The target is the DSP-PTPase phosphatase fused to NAD+ kinase domain-containing protein from Gammaproteobacteria.

Target sequence, possibly a single domain: MKIFNKLFILGVVLAASMGCSPSKAPTLDTALIEQAQITNLTATDAASFTAGQPTEAQFQTLAEAGVKHIVNLRTAGELDWDEQAHVQSLGMEYHHIPVAGATGVNSDNARKLQQLLSGLDGEPVLVHCGSGNRVGALVALAEGETNGSDIEAAIAEGKRWGLTRLEPVVREKLSQ

Starting minibinder: MKFEDLSKQQQQEVKDLYRAIKDLLKAKYGGDILDDPKLRKEAREYFKKAFGDELGDYRPDFKKL

This is the structural model for those sequences.
Amino acid sequence: MKIFNKLFILGVVLAASMGCSPSKAPTLDTALIEQAQITNLTATDAASFTAGQPTEAQFQTLAEAGVKHIVNLRTAGELDWDEQAHVQSLGMEYHHIPVAGATGVNSDNARKLQQLLSGLDGEPVLVHCGSGNRVGALVALAEGETNGSDIEAAIAEGKRWGLTRLEPVVREKLSQ
Amino acid sequence: MKFEDLSKQQQQEVKDLYRAIKDLLKAKYGGDILDDPKLRKEAREYFKKAFGDELGDYRPDFKKL
Repeated sequence: MKIFNKLFILGVVLAASMGCSPSKAPTLDTALIEQAQITNLTATDAASFTAGQPTEAQFQTLAEAGVKHIVNLRTAGELDWDEQAHVQSLGMEYHHIPVAGATGVNSDNARKLQQLLSGLDGEPVLVHCGSGNRVGALVALAEGETNGSDIEAAIAEGKRWGLTRLEPVVREKLSQ
Repeated sequence: MKFEDLSKQQQQEVKDLYRAIKDLLKAKYGGDILDDPKLRKEAREYFKKAFGDELGDYRPDFKKL
């Protein structure tokens, strides 16, 4: 992801710091996360994940695995329970960027997601919606509109972040 | 084939695409898929592009989505 890869450019710092021991990162059990069978779960970077809707038990597994942040893109009307209270009771931070349909897949929300992830400074995060598609859609939109990538490169990056069935909708938006 | 015969993951993907198409076509043309056969035809084209042949002989029943 060029937006998110640019924010991850601090990885170049690792190459430039050959004489320095890195500080210990928090333990993150990626195997436990992947074994939780969260709908459409995909690891996008060393400490970032995209998915569809986790269950109550799966949020507990995410917390046990060392995830620190949950970003929810679903609107309030899509949930019939207090996900925020549950996530916070498990010791994770909860962030909400409601994305309502095709109108919600826009540059403002793509920028909000980019800024949020940038501000987490590599702390373990899961970004979710119902199926993961809205996450990938925002990423593709940001890649094409903000980073100037051509449509195919933008869609490819969106797919890396969970874009599947919303691809034709995103292509339409990028062609305008 | 019916919606209930699809996997749980496929069912969610179909609902997500339907919601997105409904909003997109309303913004583009001002109409509702349920009321306009031309919008239903266009919606089916988006489904074909998104799924190809993966849903077998399932055809979206927009009244049930």

All structures and outcomes here are computed by a model, and none has been measured.

## Position 23

What does Asp23→Met do in the binder's first helix? Predicted affinity decreases. The model cannot confidently place either this variant or the starting design on the target, so no contact explains the difference. The starting design remains the best so far.

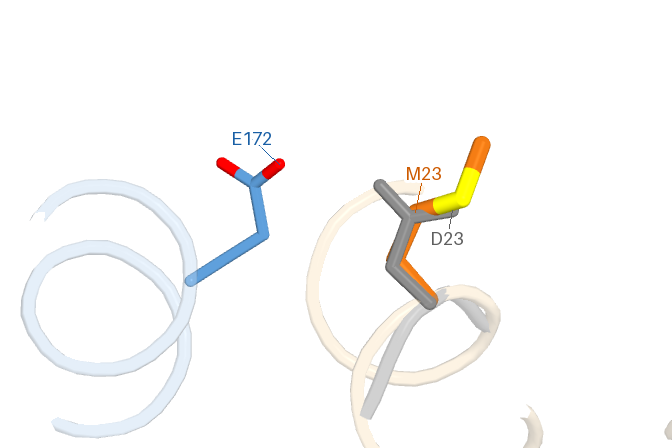
Asp23→Met near target Glu172, with the old binder overlaid on the new pose; close-ups show old side chains gray, new ones orange and target residues blue. The close-ups each come from a single predicted structure, whose polar contacts are dashed; the description keeps to bonds found in a majority of the models.

## Position 12

How does Gln12→Glu, in the same helix, compare? It is far more likely to bind, by the model. A defined binding arrangement emerges, with Glu12 forming a salt bridge to target Arg74 and resting against Gly130. The added negative charge plausibly helps orient the helix. This becomes the best design so far.

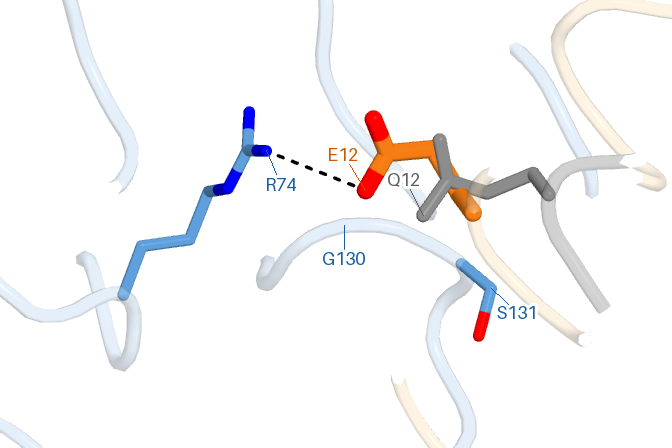
Gln12→Glu with target Arg74, Gly130 and Ser131.

## Position 13

What follows from Glu13→Val next door? Predicted affinity decreases sharply, and the binder's placement becomes uncertain. Glu13 lies against target Arg165 and pairs with its charge, which a short, neutral valine cannot do. Glu13 stays.

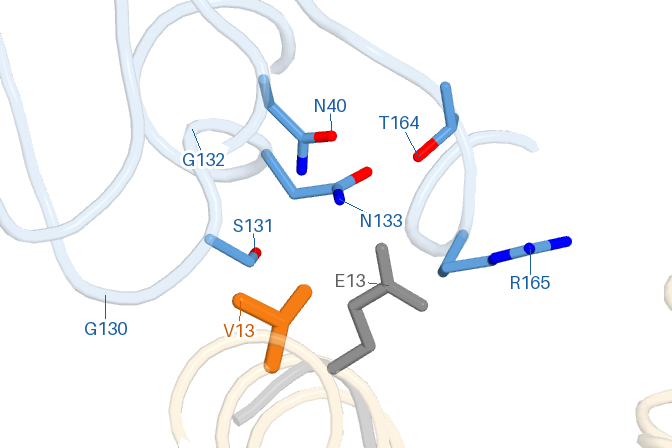
Glu13→Val overlaid on the earlier pose, with target Asn40, Ser131 and Arg165.

## Position 54

How does Glu54→Met, in a binder loop, fare? The model finds it less likely to bind. Methionine still touches target Arg165 but gives up the salt bridge, suggesting that charge matters here. Binder Asp16, Arg19 and Asp23 also lose contacts, and the mutation is dropped.

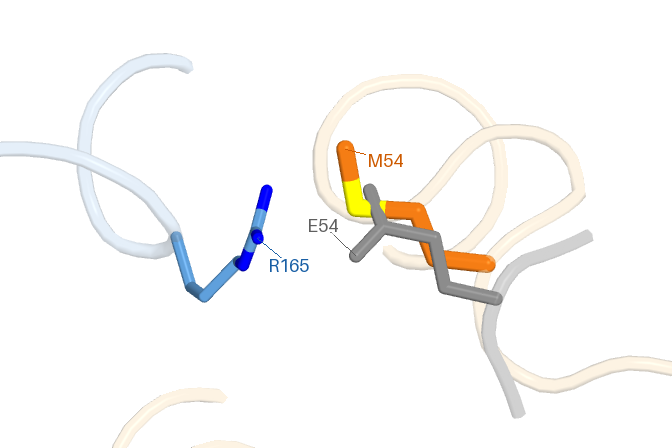
Glu54→Met with target Arg165.

## Position 9

What is the effect of Gln9→Glu, early in the first helix? Predicted affinity decreases steeply. Like glutamine, glutamate touches target Thr39 and hydrogen-bonds to Asn40, so the local contacts do not explain the drop. Farther along, binder Asp23 loses its hold on target Thr103. Gln9 is retained.

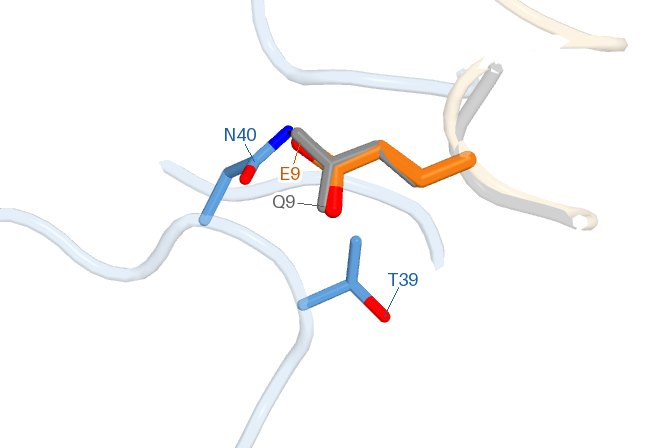
Gln9→Glu with target Thr39 and Asn40.

## Positions 16, 51 and 54

What happens with Asp16→Gln + Phe51→Pro + Glu54→His? The variant is much less likely to bind, by the model, and has no reliable placement. It removes Asp16's salt bridge to target Arg134 and hydrogen bond to Ser131, along with two partners of Arg165. Proline may also disturb the second helix. The blame cannot be apportioned, and none is kept.

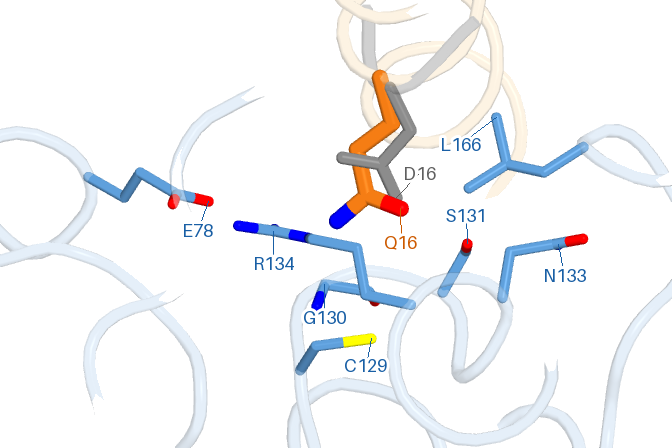
Asp16→Gln overlaid on the earlier pose, with target Glu78, Ser131 and Arg134.

## Position 46

Where does Tyr46→His, in the second helix, lead? To a large decrease in predicted affinity, with no settled position on the target. Tyrosine covers target Pro168 and Val169, a nonpolar patch that the smaller, more polar histidine probably suits less well. Tyr46 stays.

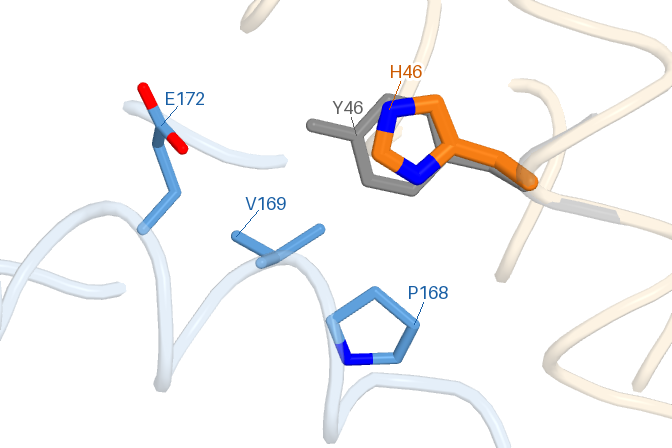
Tyr46→His with target Pro168, Val169 and Glu172.

## Positions 12, 13 and 23

How does the model judge Glu12→Asn + Glu13→Asp + Asp23→Trp? As far less likely to bind, with no convincing docking. The original residues reach target Arg74, Arg165 and the Gly101–Thr103 loop, respectively. Lost charge, shorter reach or added bulk could each contribute, and all three mutations are discarded.

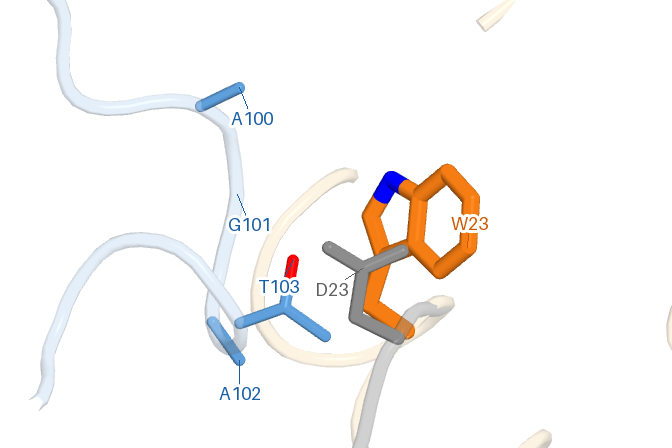
Asp23→Trp overlaid on the earlier pose, with target Ala100, Gly101, Ala102 and Thr103.

## Position 51

What does Phe51→Asp do in the second helix? Predicted affinity decreases greatly, and the model can no longer place the binder confidently. Phenylalanine lies against target Arg165. Although an acid might seem a natural partner for arginine, this position apparently needs a broad nonpolar surface, so Phe51 remains.

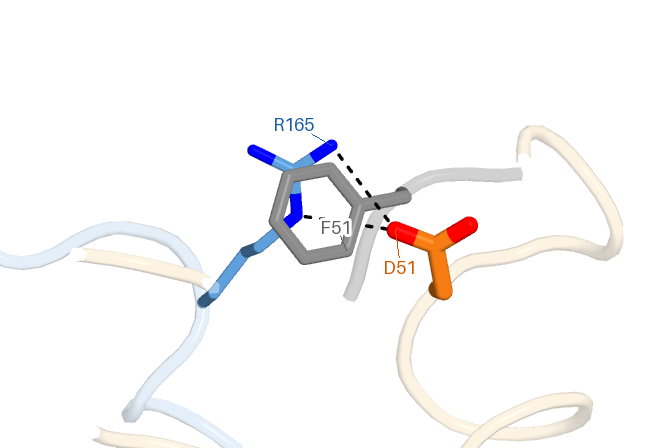
Phe51→Asp with target Arg165.

## Position 24

What comes of Leu24→Val in the first helix? Binding becomes much less likely, by the model. Valine still touches target Val169 and Glu172, and binder Ala20 gains a contact with Ala102, but Gln9 and Asp16 lose their hydrogen bonds to Asn40 and Ser131. The shorter side chain may seat the helix differently. Leu24 is kept.

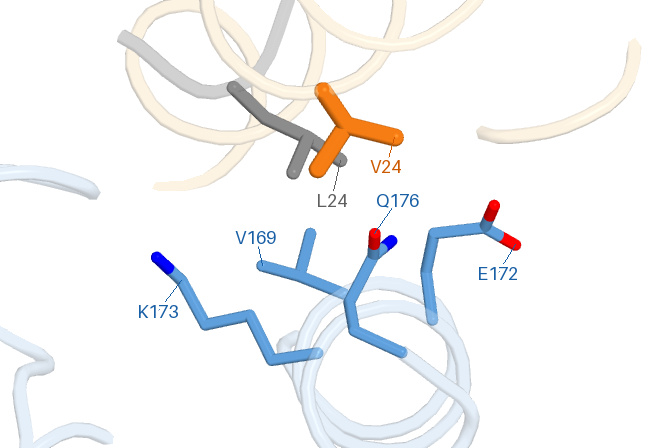
Leu24→Val with target Val169, Glu172, Lys173 and Gln176.

## Positions 9, 13 and 51

How does Gln9→Met + Glu13→Leu + Phe51→Met turn out? Predicted affinity decreases sharply, leaving no dependable arrangement. The new side chains can reproduce neither the hydrogen bond to target Asn40 nor the salt bridge and ring contact with Arg165. Their separate effects are unknown, and the variant is set aside.

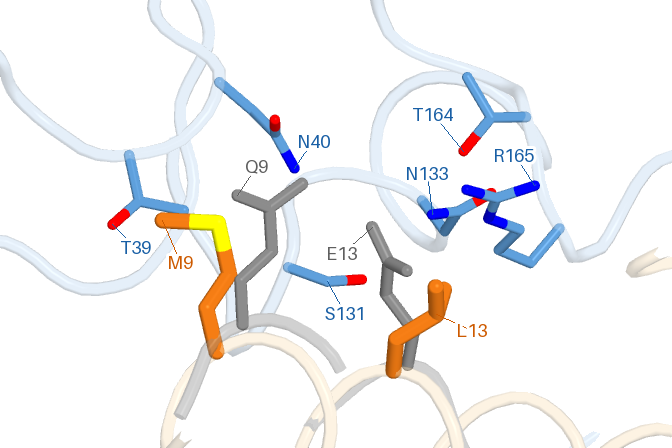
Glu13→Leu and Gln9→Met overlaid on the earlier pose, with target Thr39, Asn40 and Arg165.

## Position 27

What about Ala27→Glu, late in the first helix? Predicted affinity increases. Alanine makes no consistent contact, whereas glutamate reaches target Thr103 and hydrogen-bonds to it. A longer polar side chain seems to extend the interface. The best design so far now carries Glu12 and Glu27.

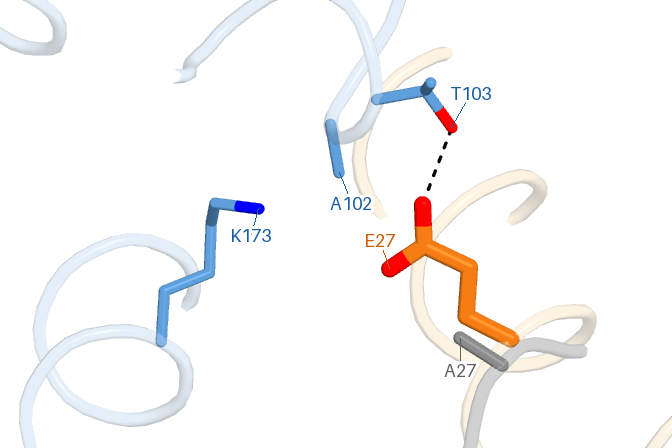
Ala27→Glu with target Ala102, Thr103 and Lys173.

## Positions 17, 19 and 46

What results from Leu17→Glu + Arg19→Lys + Tyr46→Val? The model rates it far less likely to bind. Glu17 still touches target Leu166 and adds bonds to Asn133 and Arg165, but Lys19 loses the salt bridge to Glu78, and Val46 no longer reaches Val169. The binder shifts, separating Glu12 from target Arg74. The new bonds apparently do not compensate, and nothing is carried forward.

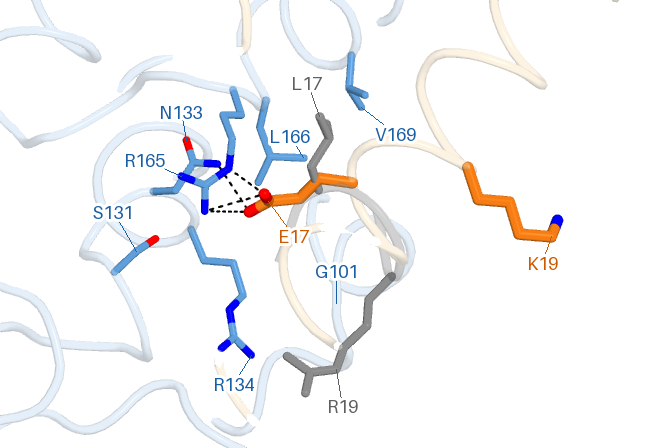
Leu17→Glu and Arg19→Lys with target Asn133, Arg134, Arg165 and Leu166.

## Position 50

How does Ala50→Lys, in the second helix, compare? Predicted affinity decreases steeply, and the docking becomes uncertain. Alanine nestles against target Arg165 and Pro168, with a backbone hydrogen bond to the arginine. Lysine may crowd this spot or repel that positive charge. Ala50 stays.

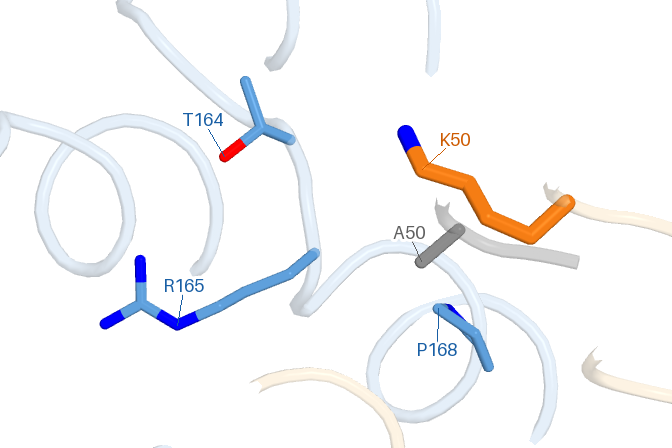
Ala50→Lys with target Thr164, Arg165 and Pro168.

## Position 46 again

What does Tyr46→Leu do? It makes binding far less likely, by the model, with no trustworthy placement. Taken with the histidine variant, this suggests that target Pro168 and Val169 favor a large aromatic side chain, and that nonpolar character alone is insufficient. Tyr46 remains.

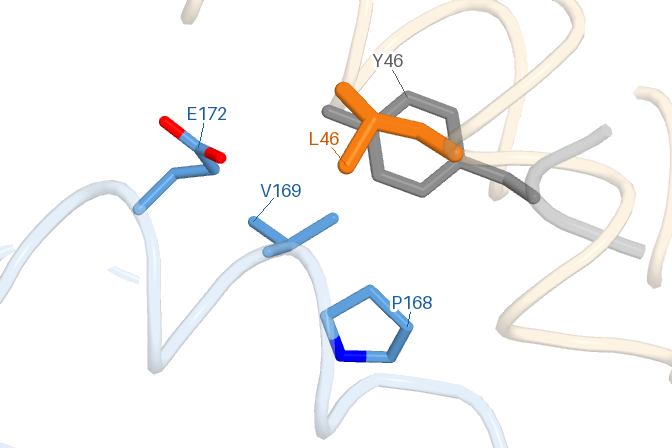
Tyr46→Leu with target Pro168, Val169 and Glu172.

## Positions 12, 19 and 23

What is the outcome of Glu12→Ala + Arg19→Asp + Asp23→Gly? Predicted affinity increases. Ala12 gives up the salt bridge to target Arg74 but still touches Ser131. Asp19 trades the salt bridge to Glu78 for contact with Gly101, and removes a positive charge near Arg134. Gly23 only grazes Ala102, shedding the hydrogen bonds to that loop.

Meanwhile, binder Ala20 meets target Leu166, and binder Lys28 meets Glu172. Less repulsion and a closer fit may outweigh the lost bonds, though no single mutation can be credited. All three join the best design so far.

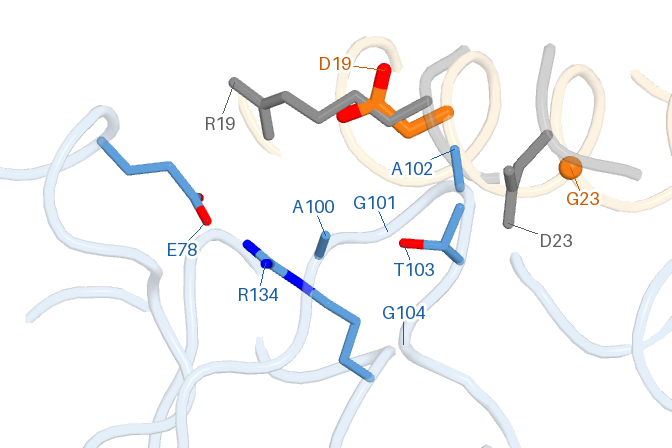
Asp23→Gly and Arg19→Asp with target Glu78, Gly101, Ala102, Thr103 and Arg134.

## Positions 19, 27 and 50

How does Asp19→Leu + Glu27→Asp + Ala50→Val fare? It is much less likely to bind, by the model. Leu19 only brushes target Glu78, Gly101 and Ala102, and binder Lys28 stops resting against Glu172. Yet Asp27 preserves the salt bridge that Glu27 now makes with target Lys173, and Val50 keeps alanine's contacts. These modest differences do not clearly explain the drop, and the variant is discarded.

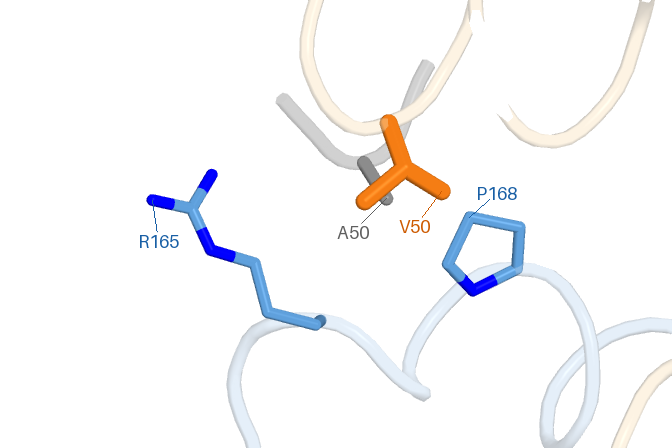
Ala50→Val with target Arg165 and Pro168.

## Position 51 again

What follows from Phe51→Lys? A large decrease in predicted affinity. The ring's contact with target Arg165 gives way to a backbone hydrogen bond. Binder Leu55 now touches that arginine, while Tyr46 loses target Val169. Since both charges fare poorly here, losing the ring is the likelier common cause. Phe51 stays.

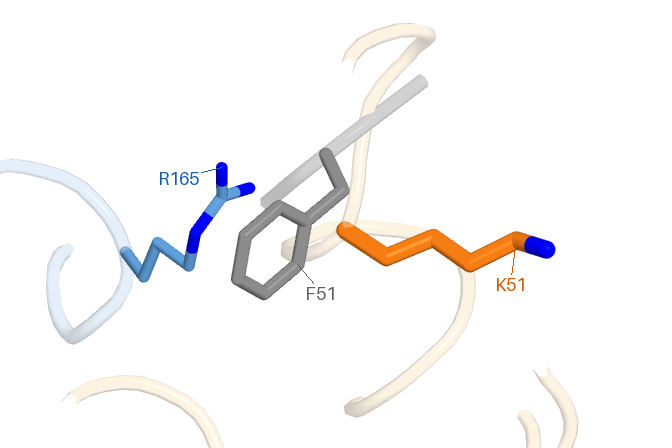
Phe51→Lys with target Arg165.

## The resulting design

The best design overall differs from the start by Gln12→Ala + Arg19→Asp + Asp23→Gly + Ala27→Glu. It is far more likely to bind, by the model, and its interface is predicted with confidence.

Final sequence: MKFEDLSKQQQAEVKDLYDAIKGLLKEKYGGDILDDPKLRKEAREYFKKAFGDELGDYRPDFKKL

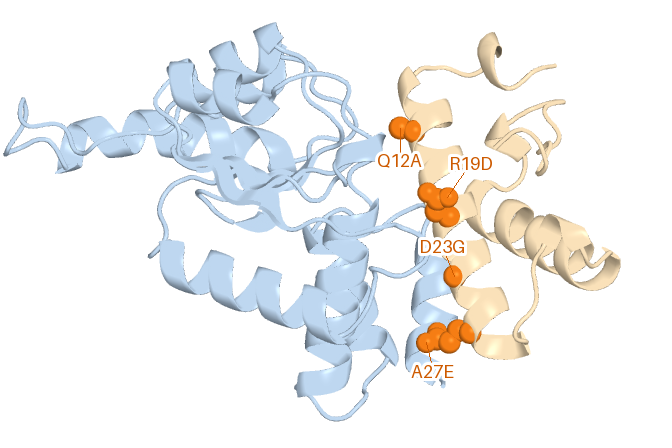
The final complex, with the target pale blue, the binder pale orange and side chains that differ from the start as orange spheres.

## What the predictions favor

The predictions favor surrounding target Arg165 with acids at binder positions 13 and 54, phenylalanine at 51 and a small alanine at 50. Beside it, the nonpolar patch of Leu166, Pro168 and Val169 is covered by binder Leu17, Ala20, Leu24 and Tyr46.

Polar contacts hold both ends of the first helix. At one, neutral Gln9 bonds to target Asn40, and Asp16 to Ser131 and Arg134. At the other, Glu27 and Lys28 pair with target Lys173 and Glu172. Ala12, Asp19 and Gly23 are favored as a set, which shows that the earlier salt bridge to Arg74 is dispensable in that setting.

The model disfavors nonpolar replacements at 13 and 54, an acid at 9, methionine at 23, a shorter side chain at 24, smaller substitutes for Tyr46, lysine at 50 and either charge at 51.